Q: What is the starting design, and how does it sit on its target?

Target, a CRM domain-containing protein from Desulfobulbaceae: MTTKQKTLSSKQIRYLRSLGHHLVPVAMVGQHGMTKEVLDAVKAVLASHELIKVKIQNTASLERHEAAEALAAKTGAALVQVIGRSVLLFKANKDIRPDKRIALP

Starting nanobody: QVQLVESGGGLVQAGGSLRLSCTASGRTSDITLHAWFRQAPGKEREFLATVLVINGFIYYMDSVKGRFTISRDKGKNTVYLQMDSLKPEDTAVYYCTAYVHTPDGSEYWGQGTQVTVSS

Predicted complex (target, then binder):
């Protein structure tokens, strides 16, 4: 059995990928890497959006999978997907109105 | 629903400046962030900058950082993109967006405004 927030089932991941397919990046990791500014931005967006996309620019020196895993860990989000240099993150937020929350299968 | 209207585009010589505006109407109180994008002919749409409504955090893509400034006038429901030191490669249609968090994934786009930078 998976733990609550950071371990998603295969079914849940597929569902979240389908929701995130059309999302565009709302934050990104640039040439200066995983700065406090970037982490704070991602945390701030996650506070109002449970599912977000973050881009890792080509000019960032970080390996994309390592950057994605570090980003998820440092923001408390689950890593849903890495496609190219786009990273899909999910973090459930019970402070959001129940009708606005993403209901996981 | 949210509607967005961009304005302020036009023709400018290299080194010049333009200020784009994006005015939101409709259910604007639900908006959580705005972003600017551009698309040059034959190229994919390019993310430029984000501003968060909640805390005012701003993030710029490296290619425009230092030349472009995003700002917001809450009272007018308007987001601005001040573009300085323009280059011919900045020629594109510029789009603003607004995001509302829903289970359906809600993003709204303006119609776009053309910016042409001549050399």
């Amino acid at each position: 059995m998976t733990t609550k927030q950071k371990t998603l089932s295969s079914k849940q991941i597929r569902y979240l990928r389908s929701l995130g397919h059309h999302l565009v990046p709302v934050a990104m990791v640039g040439q200066h890497g995983m700065t406090k500014e970037v982490l704070d931005a991602v945390k701030a967006v996650l506070a109002s959006h449970e599912l977000i996309k973050v881009k890792i620019q080509n000019t960032a020196s970080l390996e994309r999978h390592e950057a994605a895993e570090a980003l998820a860990a440092k923001t408390g989000a689950a890593l849903v997907q890495v496609i190219g240099r786009s990273v899909l993150l999910f973090k459930a937020n019970k402070d959001i109105r129940p009708d606005k929350r993403i209901a996981l299968p | 629903q949210v509607q967005l209207v961009e304005s302020g585009g036009g023709l400018v010589q290299a080194g010049g400046s333009l200020r784009l505006s994006c005015t939101a109407s409709g259910r604007t109180s639900d908006i959580t962030l705005h972003a600017w994008f551009r698309q040059a002919p034959g190229k994919e749409r390019e993310f430029l900058a984000t501003v968060l409504v909640i805390n005012g955090f701003i993030y710029y893509m490296d290619s425009v950082k230092g030349r472009f400034t995003i700002s917001r006038d809450k009272g007018k429901n308007t987001v601005y993109l001040q573009m300085d030191s323009l280059k011919p490669e900045d020629t594109a249609v510029y789009y603003c967006t607004a995001y509302v968090h829903t289970p359906d994934g809600s993003e709204y786009w303006g119609q776009g405004t053309q910016v042409t930078v001549s050399s």

A: It has no reliably predicted placement. All structures and outcomes here are computed, not measured. Numbering runs sequentially along each chain, and mutations are always in the nanobody.

Q: What does Tyr99→Phe/His101→Gln/Pro103→Arg/Gly105→Val do in CDR3, where no contacts can yet be assigned?

A: The predicted gain is large, and all four are kept. Phe99 packs against target Val24, Val26 and His49, and Val105 against target Leu23 and Ile102. Gln101 hydrogen-bonds to target Glu50 and the Lys100 backbone, and Arg103 to the target's Asp99 backbone. Nonpolar packing beside directional bonds probably anchors the loop, though no mutation can be credited alone.

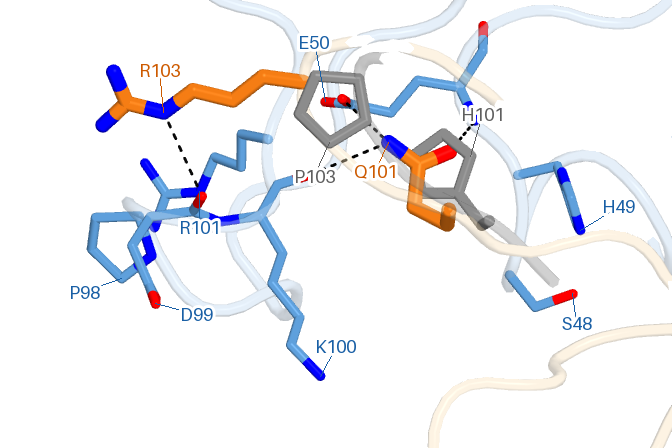
His101→Gln and Pro103→Arg near target Glu50, Asp99 and Lys100, with old side chains gray, new ones orange and the target blue. In every panel, a dashed line is a polar contact in that particular model; the text follows the consensus of the predictions, so the two can differ.

Q: In CDR2, Thr50 hydrogen-bonds to the target's Val26 backbone, and Leu52 rests on target Ala44 and Val45. What about Thr50→Leu/Leu52→Val?

A: This ranks higher and becomes the best design so far. Leu50 trades the hydrogen bond for packing on target Val45, while Val52 keeps its predecessor's partners. This helix face seems to suit nonpolar side chains.

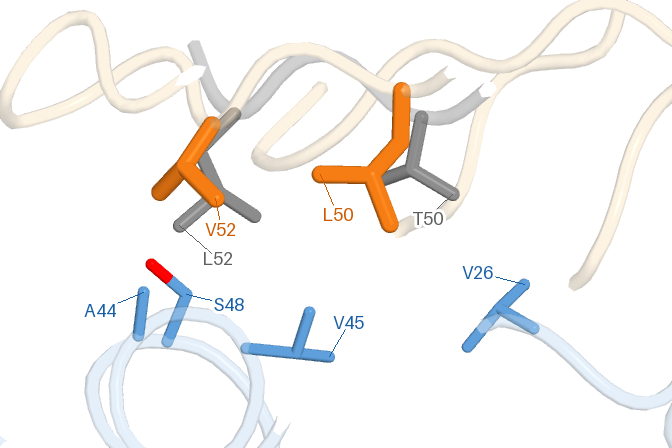
Thr50→Leu and Leu52→Val beside target Val26, Ala44 and Val45.

Q: Phe99 covers target Val24, Val26 and His49; Glu107 contacts target Leu23 and the Val24 backbone. How does Phe99→Met/Glu107→Ser fare?

A: Predicted binding is essentially unchanged, and neither is kept. Met99 lies against target Leu23 and His49, while Ser107 only grazes the surface. Flexible methionine may be an adequate substitute for the ring.

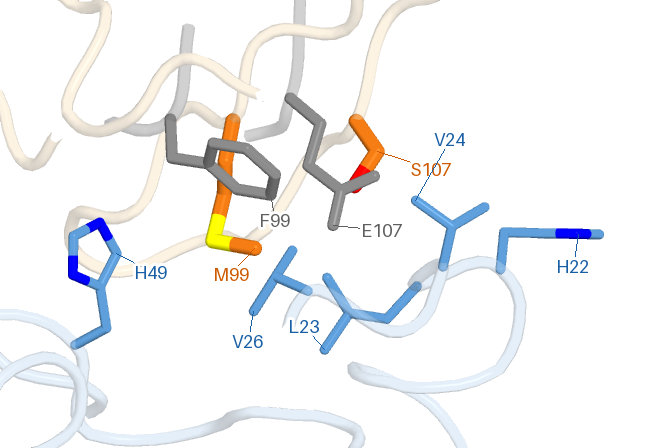
Phe99→Met and Glu107→Ser near target Leu23, Val24 and His49.

Q: Phe57 lies on target Asp40, Ala41 and Ala44, and Thr102 brushes target Lys100 and Ile102. With Phe99 and Glu107 as before, what follows from Phe57→Ser/Phe99→Tyr/Thr102→Lys/Glu107→Lys?

A: A large predicted loss, with no dependable pose. Removing the ring at 57 or adding positive charge near a basic stretch of target could each contribute.

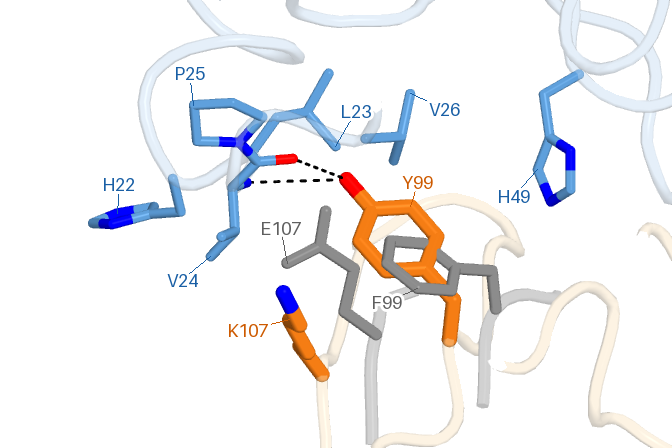
Phe99→Tyr and Glu107→Lys with target Leu23, Val24, Val26 and His49.

Q: Beside Phe57 on that helix, Tyr59 touches target Ala27, Glu37, Val38 and Ala41. And Phe57→Val/Tyr59→Leu?

A: The variant ranks lower. Val57 no longer reaches target Asp40, and Leu59 misses target Val38. Aromatic rings probably cover the helix better.

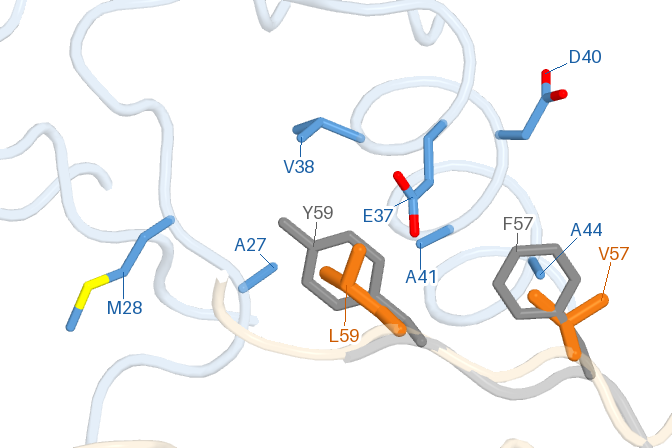
Phe57→Val and Tyr59→Leu against target Glu37, Val38, Asp40 and Ala41.

Q: Leu33 in CDR1 and Leu50 both meet target Val45, and Leu33 also meets target His49. What does Leu33→Ala/Leu50→Ala do?

A: It is strongly disfavored by the calculation, and the placement becomes uncertain. Shortening both leucines likely leaves a hollow around target Val45.

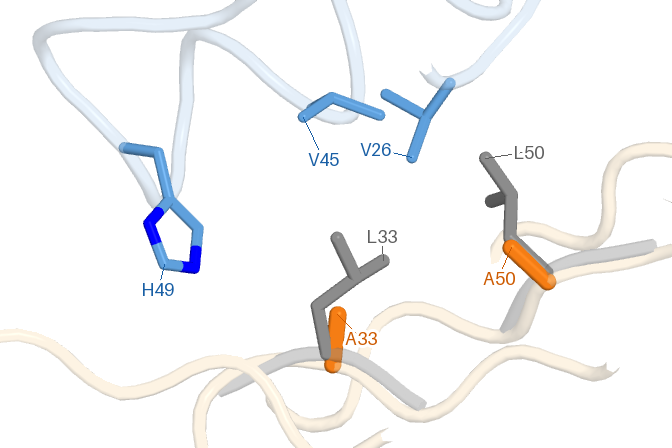
Leu33→Ala and Leu50→Ala, laid onto the earlier design's pose, near target Val26, Val45 and His49.

Q: Ile54 skims target Ser48, Val100 skims target His49, and Phe57 sits on the helix. What about Ile54→Leu/Phe57→Gly/Val100→Tyr?

A: Predicted binding is greatly reduced. Gly57 makes no stable contact, and Leu54 and Tyr100 remain marginal. Losing the ring is the likeliest cause, though it is not isolated.

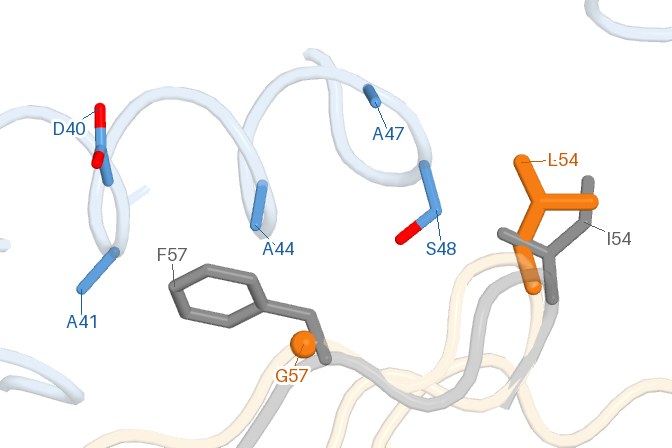
Ile54→Leu and Phe57→Gly near target Ala41, Ala44, Ala47 and Ser48.

Q: Val52 contacts target Ala44 and Val45, and Val105 target Ile102; Phe99 and Val100 still lie by target His49. How does Val52→Ile/Phe99→Tyr/Val100→Ile/Val105→Thr compare?

A: The predicted effect is negative. Ile52 keeps the same partners, Tyr99 loses target Val24, Ile100 has no lasting contact, and Thr105 shifts to target Leu23. The added hydroxyls may suit this nonpolar patch poorly.

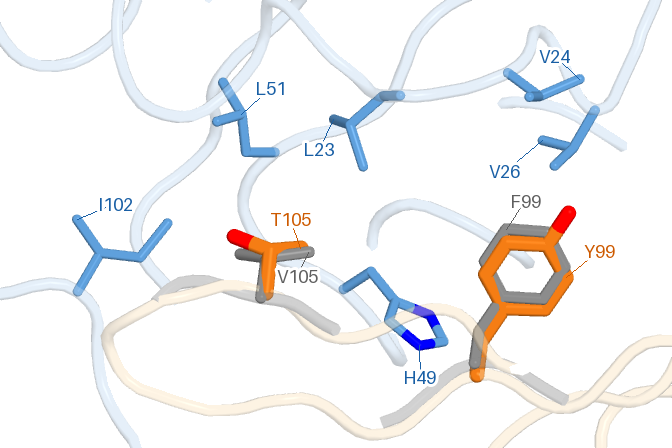
Phe99→Tyr and Val105→Thr among target Leu23, Val24, Val26 and Ile102.

Q: Thr32 hydrogen-bonds to target His49, and Asp104 grazes target Tyr15 and Leu19. With Val52 and Phe99 packed as before, what of Thr32→Ser/Val52→Ile/Phe99→Ile/Asp104→Leu?

A: It ranks lower. Ser32, Ile52 and Leu104 largely reproduce the old contacts, but Ile99 hardly reaches target Val26 and His49. A branched side chain may fill that site less well.

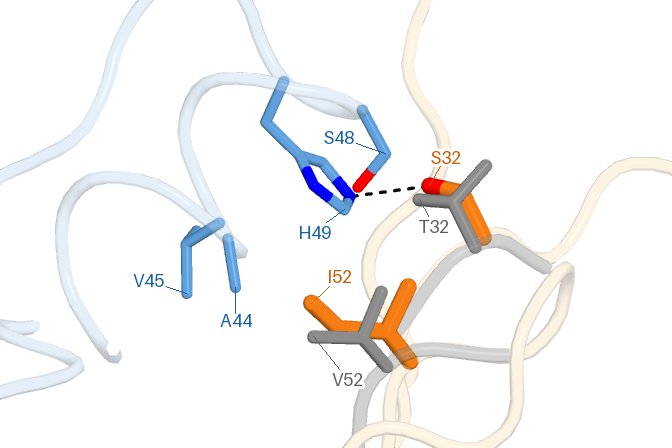
Thr32→Ser and Val52→Ile beside target Ala44, Val45 and His49.

Q: Thr32 bonds to target His49, Tyr59 spans target Ala27 and the helix, and Glu107 bonds to the target's Val24 backbone. What does Thr32→Asp/Tyr59→Trp/Glu107→Gln do?

A: Predicted binding is improved, making this the best design so far. Asp32 forms a salt bridge with target Lys100, whose former partner, the nanobody's Asp30, now pairs with target Arg97. Trp59 reaches target Met28, and Gln107 keeps the backbone bond. Better charge pairing plausibly contributes.

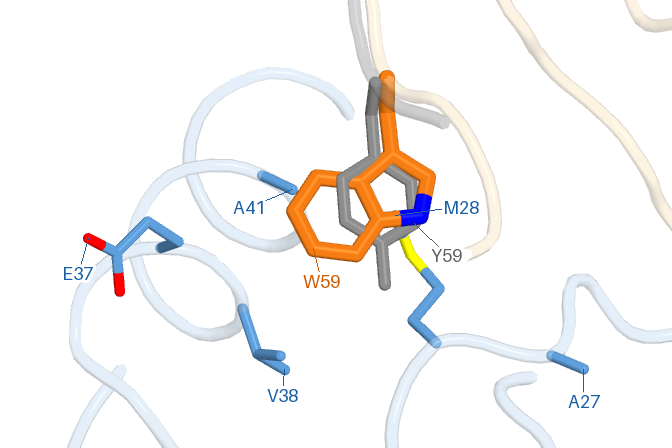
Tyr59→Trp against target Met28, Glu37, Val38 and Ala41.

Q: Asp30 pairs with target Arg97, Leu33 and Leu50 flank target Val45, and Val105 now touches target Leu23 and Leu51. And Asp30→Trp/Leu33→Met/Leu50→Ser/Val105→Lys?

A: The predicted loss is large, and no trustworthy pose remains. The variant removes a salt-bridging acid and puts polar or charged groups at nonpolar sites; any of these could be responsible.

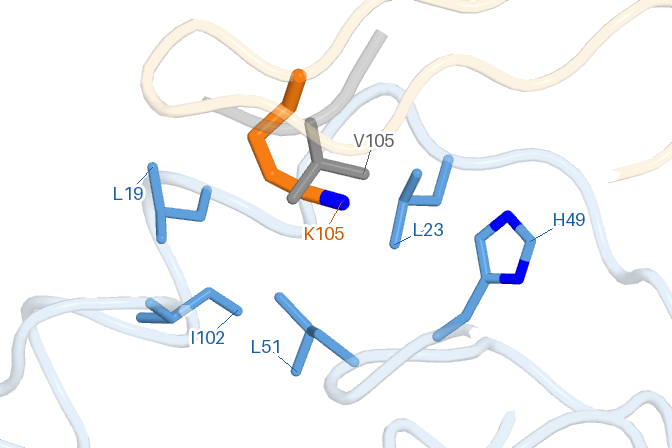
Val105→Lys near target Leu23, Leu51 and Ile102.

Q: With Phe57 on target Ala41 and Ala44, and Asp30 and Val105 as just described, what about Asp30→Asn/Phe57→Leu/Val105→Thr?

A: It ranks far lower and cannot be placed with confidence. An earlier variant held its pose with Thr105, so the lost charge or ring may matter more.

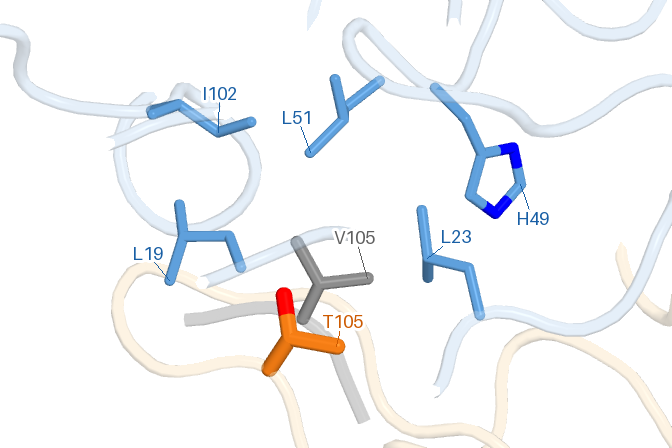
Val105→Thr near target Leu23, His49 and Leu51.

Q: Asp30 and Asp32 pair with target Arg97 and Lys100, Val100 brushes target His49, and Gln101 bonds to the target backbone at Glu50, Leu51 and Lys100. How does Asp30→Ser/Asp32→Gly/Val100→Ile/Gln101→Glu fare?

A: The calculation disfavors it. Ser30, Gly32 and Ile100 contribute little contact. Glu101 takes over the salt bridge to target Lys100 but loses the backbone bonds, probably because a carboxylate cannot donate hydrogen bonds as an amide does.

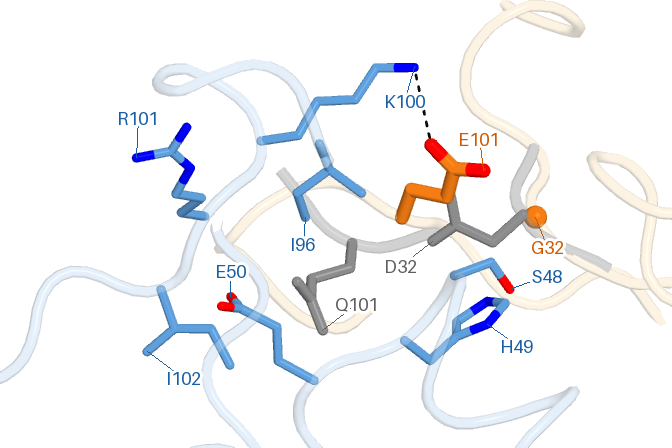
Asp32→Gly and Gln101→Glu near target His49, Glu50 and Lys100.

Q: Trp59 covers target Met28 and the helix, and Gln107 holds target Leu23 and Val24. What does Trp59→Tyr/Gln107→Ser do?

A: It ranks about level and is not adopted. Tyr59 keeps the helix contacts, while Ser107 loses steady contact. Either ring seems adequate, which hints that Asp32 drove the earlier gain.

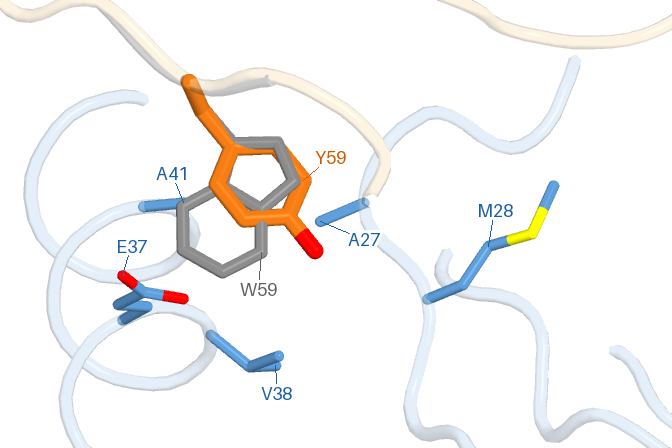
Trp59→Tyr beside target Ala27, Met28, Glu37 and Ala41.

Q: Asp32 pairs with target Lys100, Trp59 lies on the helix, and Arg103 only skirts target Asp99 and its surroundings. What about Asp32→Ser/Trp59→Tyr/Arg103→Pro?

A: Predicted binding is reduced. Ser32 hydrogen-bonds to target His49, Tyr59 to the target's Met28 backbone, and Pro103 rests on target Lys100 and Arg101. Asp30 leaves target Arg97 for Lys100, suggesting that one acid cannot serve both.

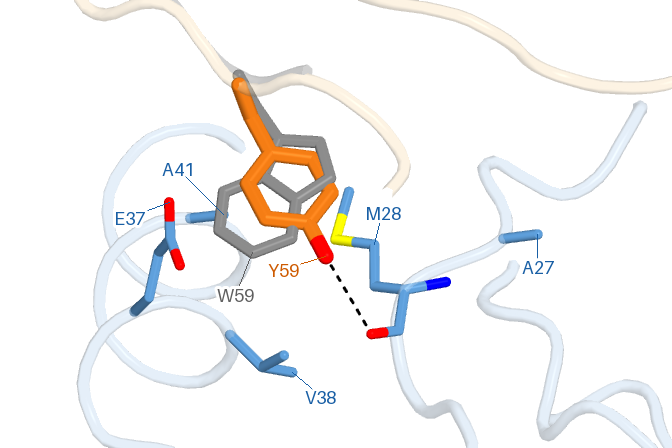
Trp59→Tyr with target Met28, Glu37, Val38 and Ala41.

Q: Starting from those same Asp32 and Arg103 contacts, with Gln107 on target Leu23 and Val24, how does Asp32→Ser/Arg103→Pro/Gln107→Ser compare?

A: The predicted effect is strongly negative. Ser32 bonds to target His49, Asp30 again abandons target Arg97, and neither Pro103 nor Ser107 holds a contact. Ser107, tolerated before, may cost more once other anchors weaken.

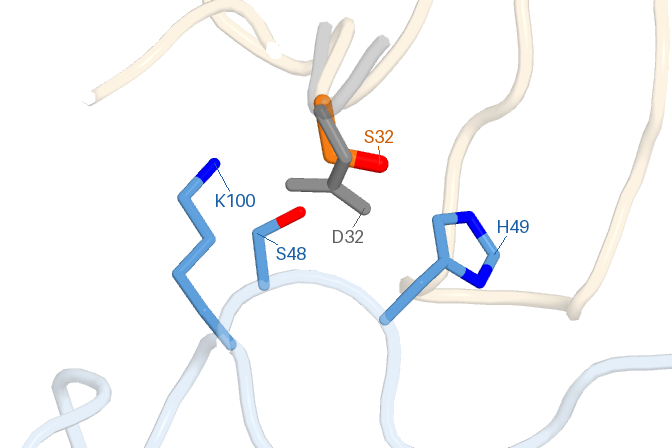
Asp32→Ser beside target Ser48, His49 and Lys100.

Q: Phe57 rests on target Ala41 and Ala44, and Phe99 on target Val26 and His49. What does Phe57→Ile/Phe99→Ile do?

A: It brings a large predicted loss and leaves the pose unresolved. Isoleucine is also nonpolar, so the flat shape and reach of the rings probably matter.

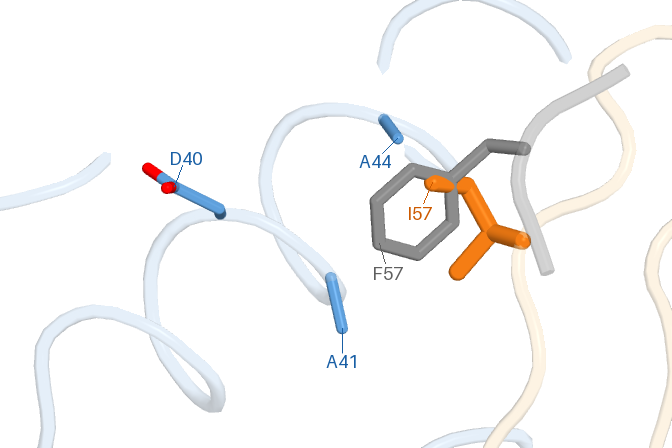
Phe57→Ile near target Asp40, Ala41 and Ala44.

Q: Which design is best overall?

A: The one completed by Thr32→Asp/Tyr59→Trp/Glu107→Gln, which also carries Thr50→Leu/Leu52→Val and Tyr99→Phe/His101→Gln/Pro103→Arg/Gly105→Val. It ranks far above the start, with a confidently predicted interface.

Final nanobody: QVQLVESGGGLVQAGGSLRLSCTASGRTSDIDLHAWFRQAPGKEREFLALVVVINGFIWYMDSVKGRFTISRDKGKNTVYLQMDSLKPEDTAVYYCTAFVQTRDVSQYWGQGTQVTVSS

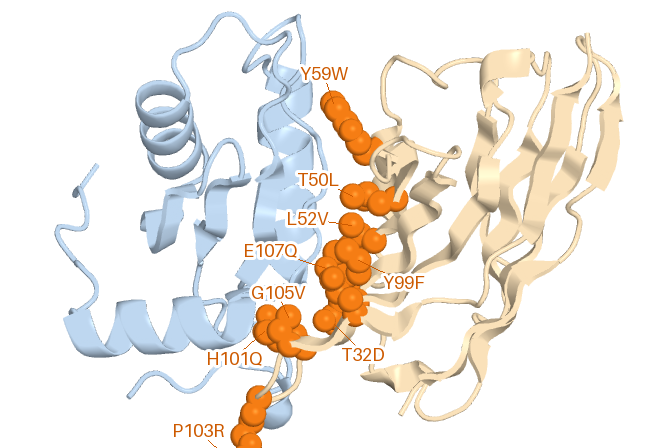
The final complex, with the target pale blue, the nanobody pale orange and side chains that differ from the start as orange spheres.

Q: What does this target want from a binder?

A: The predictions favor broad nonpolar coverage with polar anchors. On the target helix, that means aliphatic side chains at binder positions 33, 50 and 52 around Val45, and aromatics at 57 and 59 over Ala41. The target's Leu23 to Ala27 loop takes the binder's Phe99, Val105 and framework Phe37, Phe47 and Trp109.

The favored polar anchors are an amide at 101 for the target backbone and acids at 30 and 32 for target Arg97 and Lys100; framework Glu44 also pairs with target Lys55. Position 107 is more forgiving.

Since mutations came in groups, individual roles remain inferences. The predictions argue against shrinking the leucines together, replacing Phe57, placing isoleucine or tyrosine at 99, making 105 polar, or removing the CDR1 acids.